# Design review: a nanobody against a cyclophilin-like fold protein

Target, a cyclophilin-like fold protein from Bacillota: MLPMTLNMQELNGNEKYHYFDSPLPTNPSRPSGIHTGDLMLYGNNCLVLFYEDFATSYSYTPIGRLDNPAGLERVLGAGDVRVTFSDGTGGT

Starting nanobody (VHH): EVQLVESGGGLVQAGGSLRLSCAASGSISSIFVMGWYRQAPGKQRVVVASIYMFGVTTYSNSVKGRFTISRDNAKNTVYLQMNSLKPEDTAVYYCWLKGLMGGEYWGQGTQVTVSS

Here is the predicted structure of the unmutated complex.
């Protein structure tokens, strides 16, 4: 079953997202900044993978962070993408 | 199919401690998050603590500082260390698991009773 692949949709030119079908546990806080490779939960069911660095006023539940995130935007490409998760790393 | 088996519940005096265990078995794919919910008599089932696949934990405000969730990946087991227990913590505690692809699984529950 690993690696597992998740379809993720493009948003705002800085993130890919996936909605789960039921609520997940949350602990939202406003991050000091978004970094490429951050995995966060927006609301209670939206997993977000960020591929740009930027400031935000929104609150997220941190889920994790990709190791070596350099070049992530190029690897993910434009538009919707399939992301494969394995042993704490993501990809296309 | 995934099966979740809880253990460690029981009767304890206020101020005491208990450690709950939940072992996951069966056709386990990628586990996204595991955790504990509880349901007191006449109340809705509510989240207590969770641990995500990369190790990030969440706690409800009522247990923060007193309870600790942890995971042993080699055994597919999560633990809930409950310290400084209060009568308000009395409930049936349910182990819970959400898979990355959306599957959701619940244990049968274990009773925790905290006497004053």

The site combined hydrophobic strand residues of the target, including Met4, Leu39, Leu47, Ile63 and Phe85, with a loop running from Phe20 to Asn27. The binder met it with all three CDRs and part of its framework. Numbering is sequential along each chain and follows no antibody scheme.

All structures and binding outcomes here were computed, not measured. Each trial edited the incumbent, the best design up to that point, and was compared with it.

## 1. S30G

With S30G, the binder ranked alongside the incumbent in predicted binding. Ser30 in CDR1 had rested against the target's Met4, which glycine only grazed. Meanwhile, the binder's Ile31 reached target Met1 and its Met53 reached target Phe85, perhaps offsetting the loss. The swap was not kept.

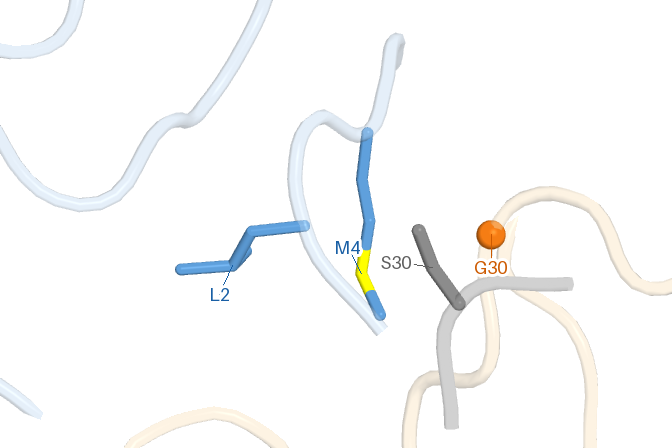
S30G beside target Leu2 and Met4, with the old side chain in gray, the new one in orange and target residues in blue. The close-ups each come from a single predicted structure, whose polar contacts are dashed; the description keeps to bonds found in a majority of the models.

## 2. K98F/L100V

The K98F/L100V variant was expected to bind far more tightly than the incumbent. In CDR3, Lys98 had formed a salt bridge with the target's Asp21, hydrogen-bonded to Ser22 and touched Leu24. Phe98 gave up both polar bonds and lay against target Phe20, Ser22 and Leu24. Leu100 had contacted the target's Phe85, whereas the shorter Val100 settled against Met4, Leu6 and Phe20. The binder's Ser30 also gained a hydrogen bond to the backbone of target Pro3.

Covering this hydrophobic patch was probably worth more than the salt bridge, since water competes for charged groups at a surface. Neither swap could be credited alone, and both were carried forward.

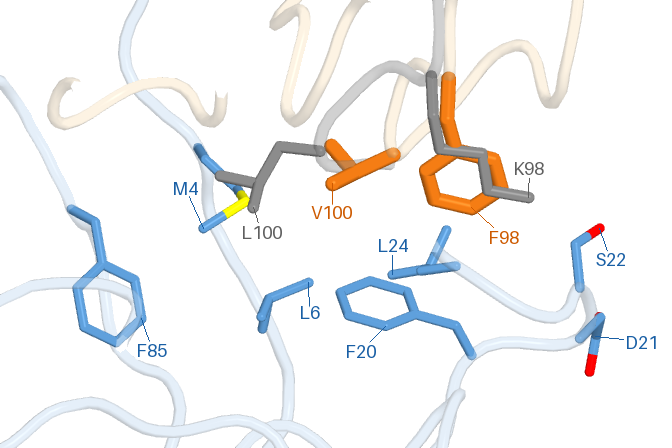
K98F/L100V with target Met4, Leu6, Phe20, Asp21, Ser22, Leu24 and Phe85.

## 3. Y52P

Y52P brought a large loss of predicted affinity. Tyr52 in CDR2 had hydrogen-bonded to the backbone of the target's Pro25 and packed against Ile63. The variant could not be placed reliably on the target. Proline lacks both the aromatic ring and the hydroxyl, and it constrains the backbone, so any of these could have contributed.

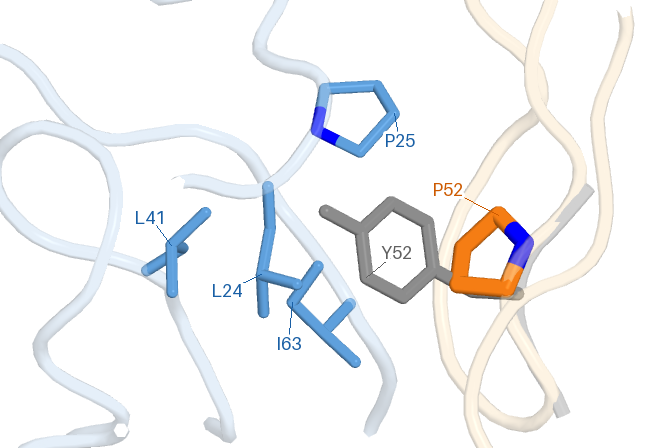
Y52P, laid onto the earlier design's pose, with target Leu24, Pro25, Leu41 and Ile63.

## 4. I28T/S30T/S50P

With I28T/S30T/S50P, the modelled binder held the target much less firmly. Position 28 in CDR1 lost a faint contact with the target's Leu2. Thr30 kept serine's bond to target Pro3 and its contact with Met4, and added Met1. Pro50 in CDR2 touched target Pro25, as Ser50 had.

Nearby, however, the binder's Val47 left target Pro25 and its Val56 left Pro62. Proline may have distorted the strand leading into CDR2, though the swaps were not tested separately.

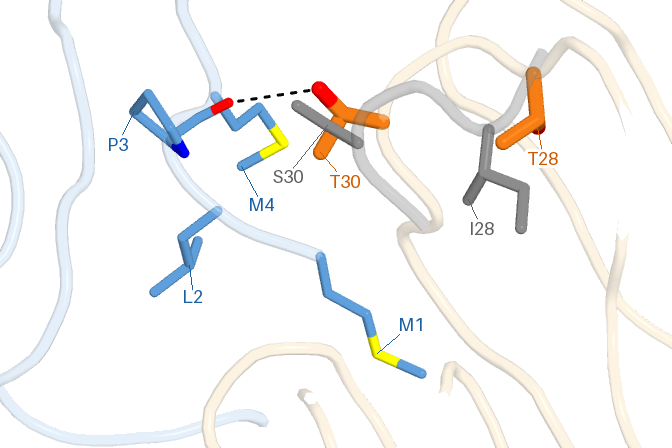
S30T and I28T beside target Met1, Leu2, Pro3 and Met4.

## 5. S30D/F54L/V100I

Benchmarked against the incumbent, S30D/F54L/V100I ranked far lower for predicted binding. Asp30 held neither of serine's contacts with the target's Pro3 and Met4. In CDR2, Phe54 had covered target Leu39, Ile63 and Gly64, but Leu54 retained only Gly64. Ile100 stayed on target Met4 and Leu6 and lost Phe20. Every swap shed hydrophobic contact, so the cost may have been shared.

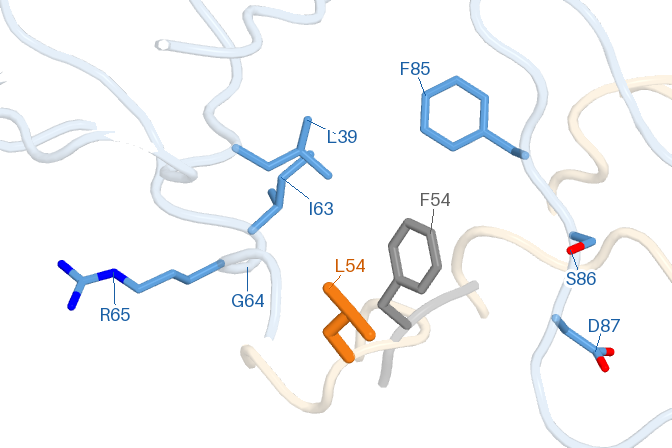
F54L with target residues including Leu39, Ile63, Gly64 and Phe85.

## 6. S29V/S30I

For S29V/S30I, the model expected binding to fall sharply. The binder's Ser29 had only brushed target Leu2, while Ser30 had bonded to the Pro3 backbone and touched Met4. No dependable binding mode emerged. Adjacent β-branched residues may have restricted CDR1 or crowded the target's N-terminal segment.

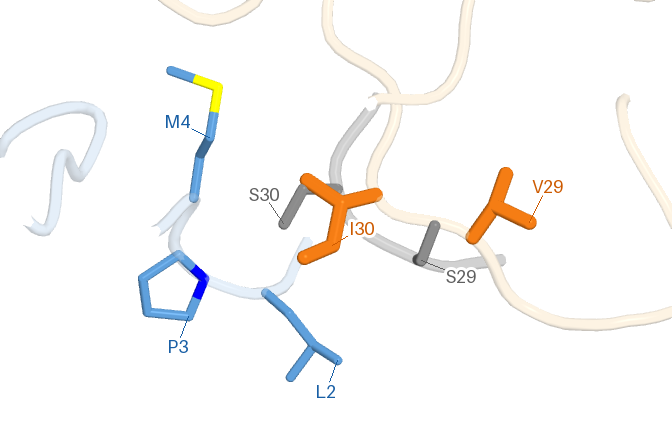
S29V/S30I beside target Leu2, Pro3 and Met4.

## 7. F32L/T58I

With F32L/T58I, predicted binding stood about level with the incumbent's. Phe32 in CDR1 had spanned the target's Met4, Phe20, Leu24, Leu47 and Ile63, of which Leu32 kept Met4 and Phe20. Ile58 in CDR2 touched target Thr26 and Asn27, just as threonine had.

The contacts did not explain why the reduced packing came at no apparent cost. Either leucine sufficed or the more hydrophobic Ile58 compensated. Neither swap was kept.

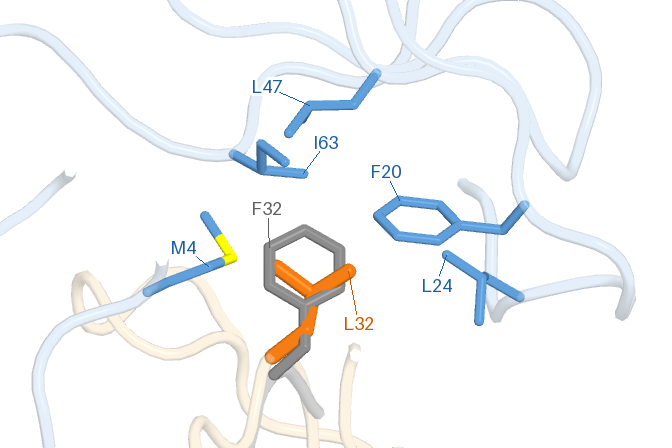
F32L with target Met4, Phe20, Leu24, Leu47 and Ile63.

## 8. S30Y

The S30Y variant was expected to bind less tightly than the incumbent. The binder's Tyr30 packed against target Pro3 and Met4, but serine's hydrogen bond to the Pro3 backbone was gone. A bulky ring probably suited this close approach between the chains less well than a small residue.

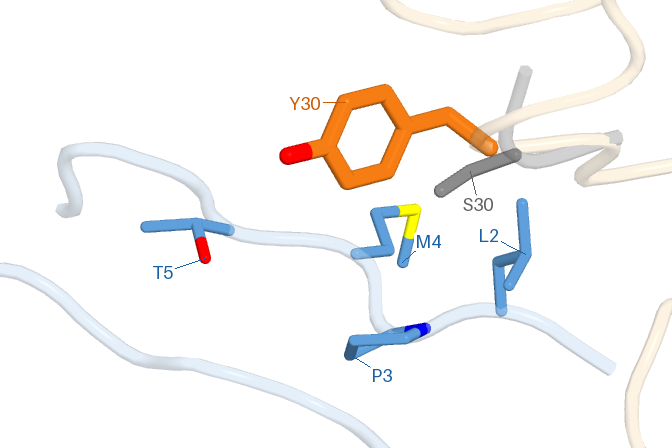
S30Y with target Leu2, Pro3, Met4 and Thr5.

## 9. Y52F/F98L

Y52F/F98L led to a large drop in predicted affinity. The binder's Phe52 lacked the hydroxyl that could bond to the backbone of target Pro25, and Leu98 replaced the ring that had covered target Phe20, Ser22 and Leu24. The model found no convincing placement. Both swaps altered the grip on the same target loop, and their effects could not be separated.

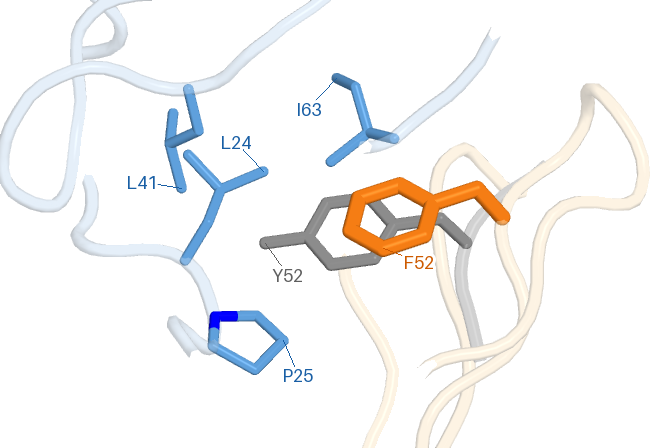
Y52F with target Leu24, Pro25, Leu41 and Ile63.

## 10. M53V

With M53V, the modelled binder held the target more firmly. Met53 in CDR2 had touched the target's Met1 and Met4. Val53 kept only Met1, which the binder's Ile31 now also contacted. The contacts alone did not account for the gain, but a compact side chain with less freedom to lose may have let the neighbouring loops seat better. M53V joined the incumbent.

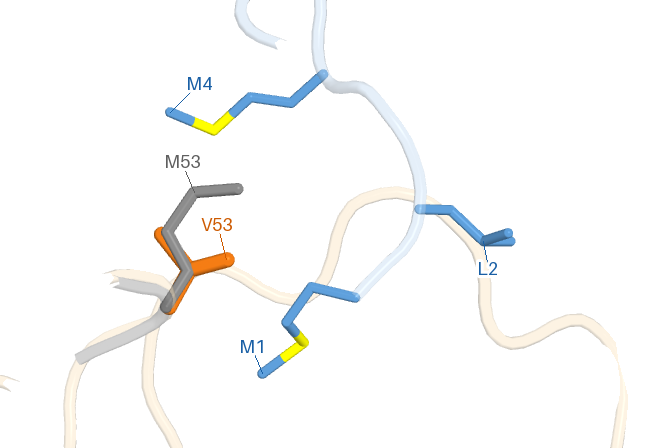
M53V with target Met1, Leu2 and Met4.

## 11. Y52W/F54Y

Set against the incumbent, Y52W/F54Y ranked far lower for predicted binding, and its position on the target was uncertain. The binder's Tyr52 had bonded to target Pro25 and touched Leu24 and Ile63. Phe54 had by now nestled among target residues including Met4, Leu39, Ile63 and Phe85.

Tryptophan is bulkier than tyrosine and presents its hydrogen-bond donor elsewhere, while Tyr54 would bring a hydroxyl into largely nonpolar surroundings. Keeping both positions aromatic was apparently not enough.

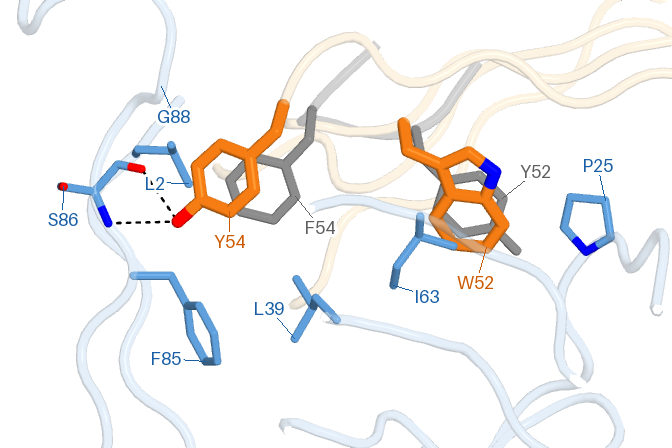
Y52W/F54Y with target residues including Pro25, Leu39, Ile63 and Phe85.

## 12. I28T/S30G/E104N

For I28T/S30G/E104N, the model expected binding to rise. Ser30 had bonded to the target's Pro3 backbone and touched Met4. Gly30 instead formed main-chain hydrogen bonds with target Met1 and Pro3, and the binder's Ile31 added another with Met1. In CDR3, Asn104 hydrogen-bonded to target Ser22, which glutamate had scarcely reached. Position 28 remained peripheral, grazing target Met1 in place of Leu2.

Glycine may have let the backbones pair, and removing the negative charge at 104 may have helped near the target's Asp21. S30G alone had been neutral on the starting design, however, and I28T had appeared in a losing variant, so the credit belonged to the combination. All three swaps were carried forward.

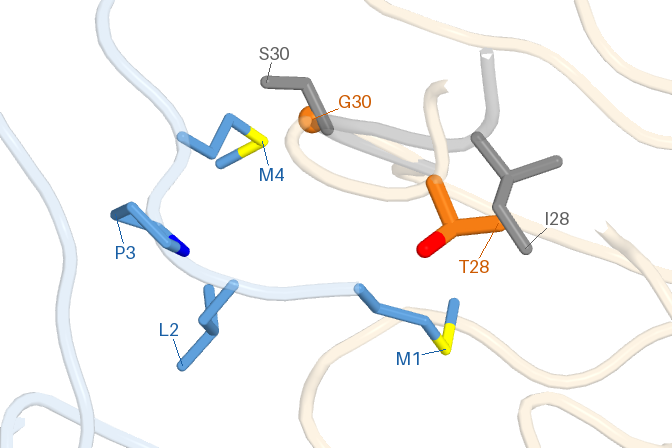
S30G and I28T beside target Met1, Leu2, Pro3 and Met4.

## 13. G30R/Y52R/F54S

With G30R/Y52R/F54S, the binder ranked far below the incumbent in predicted binding and had no reliable docking position. Arg30 added bulk where glycine had paired with the target's backbone. Arg52 put a charge where tyrosine had met target Pro25 and Ile63, and Ser54 removed the ring that had covered target Leu39, Ile63 and Phe85. Any of these could have been costly.

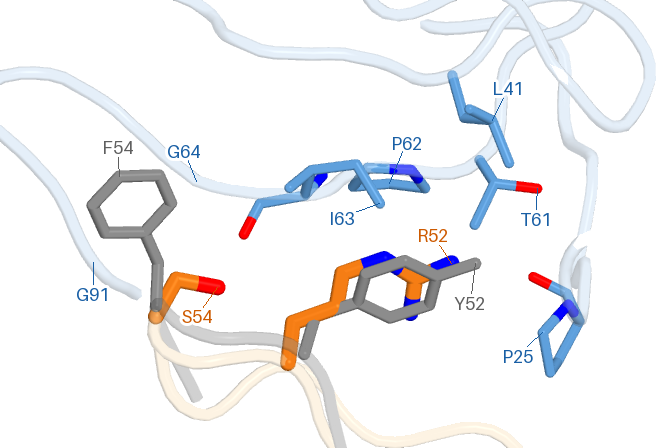
Y52R and F54S, laid onto the earlier design's pose, with target residues including Pro25, Leu41, Ile63 and Gly64.

## 14. F32R

The F32R variant was expected to bind far less tightly than the incumbent, and no trustworthy complex resulted. The binder's Phe32 had been surrounded by target Met4, Phe20, Leu24, Leu47 and Ile63, none of which offers a countercharge. Since leucine had been tolerated here alongside T58I, burying a charge was a likelier problem than losing the ring.

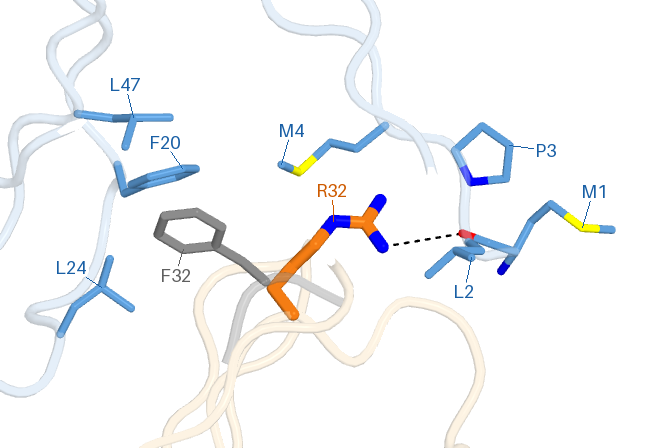
F32R with target residues including Met4, Phe20, Leu24 and Leu47.

## 15. S29L/G30L

S29L/G30L produced a large predicted loss of affinity. Leu29 lost serine's light touch on the target's N-terminus, and Leu30 merely skimmed target Pro3, without glycine's main-chain bonds. Farther away, the binder's Phe32 lost target Ile63 and its Val100 lost Phe20. Added bulk in CDR1 may have shifted the whole binder on the site.

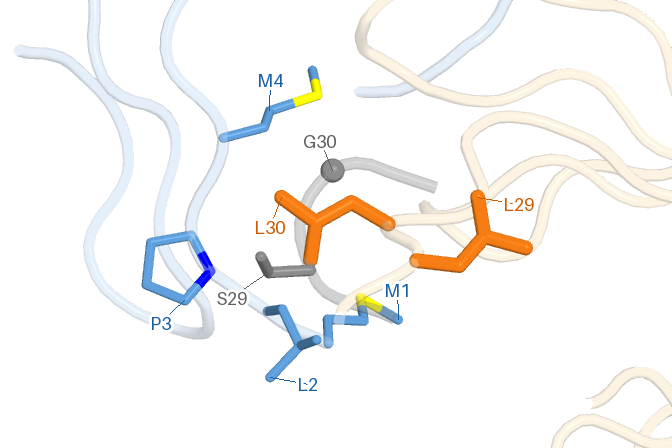
S29L/G30L beside target Met1, Leu2, Pro3 and Met4.

## 16. Y52L/N104R

With Y52L/N104R, the modelled binder held the target much less firmly and could not be positioned with confidence. The binder's Leu52 had no side-chain donor for the backbone of target Pro25, and the long, charged Arg104 replaced the amide that had bonded to target Ser22. Earlier results cast suspicion on position 52, though arginine may have contributed.

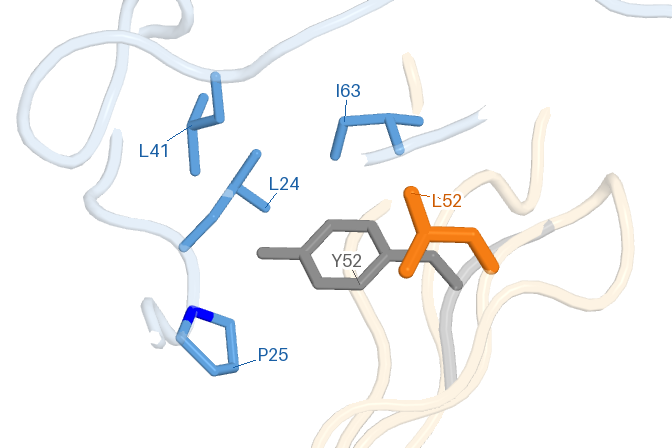
Y52L with target Leu24, Pro25, Leu41 and Ile63.

## 17. F32V/Y52F

Compared with the incumbent, F32V/Y52F ranked far lower for predicted binding. The binder's Val32 kept target Met4 and Phe20 but no longer reached Leu24, Leu47 or Ile63. Phe52 still touched target Ile63 but lost the bond to Pro25, and the binder's Phe54 slipped off target Leu2, Ile63 and Gly90.

Leu32 had kept the same contacts as Val32 in a variant that held level. That pointed toward the missing hydroxyl at 52, although valine's smaller size could also have mattered.

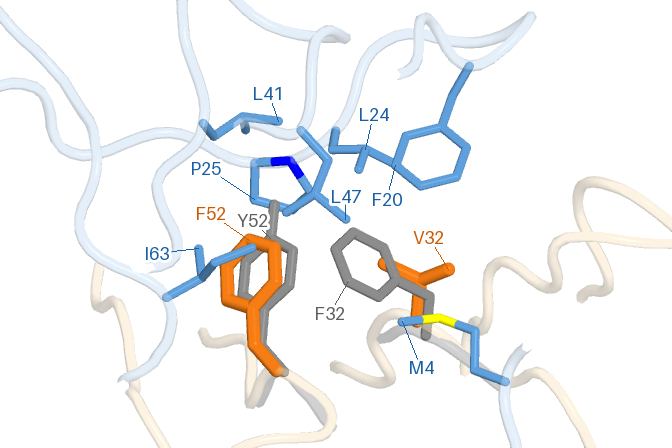
F32V/Y52F with target residues including Met4, Phe20, Leu24, Pro25, Leu47 and Ile63.

## The resulting design

The best design came from trial 12 and carried I28T/S30G/M53V/K98F/L100V/E104N. It ranked far above the start in predicted binding, with a confidently modelled interface.

Final sequence: EVQLVESGGGLVQAGGSLRLSCAASGSTSGIFVMGWYRQAPGKQRVVVASIYVFGVTTYSNSVKGRFTISRDNAKNTVYLQMNSLKPEDTAVYYCWLFGVMGGNYWGQGTQVTVSS

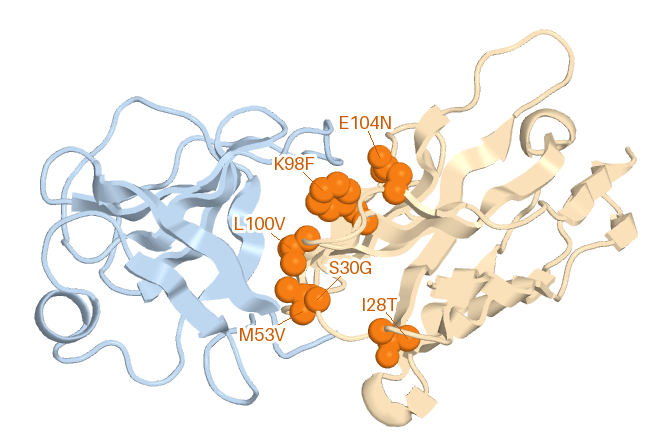
The whole final complex, with the target in pale blue, the binder in pale orange and side chains that differ from the start as orange spheres.

## What this target wants

The predictions favored a hydrophobic centre with a few well-placed hydrogen bonds around it. In the binder's CDR3, Phe98 and Val100 together gave the largest gain, covering target Met4, Leu6, Phe20 and Leu24. Binder position 32 suited a sizeable nonpolar residue, phenylalanine or possibly leucine. Phe54 covered target Leu39, Ile63 and Phe85, and the compact Val53 beside it did better than methionine.

Among polar contacts, the predictions most consistently favored the binder's Tyr52, with its ring on target Ile63 and its hydrogen bond to the Pro25 backbone. Every variant lacking it fared far worse, although only proline was tested alone. Binder position 30 suited glycine or serine, close to the target's N-terminal backbone, and the neutral Asn104 provided a partner for target Ser22.

The predictions argued against a charge at binder position 32, anything larger than serine at 30, and replacing Tyr52. Changes to Phe54, proline at 50 and hydrophobic bulk at 29 also looked unfavorable, but were seen only in combination with other swaps.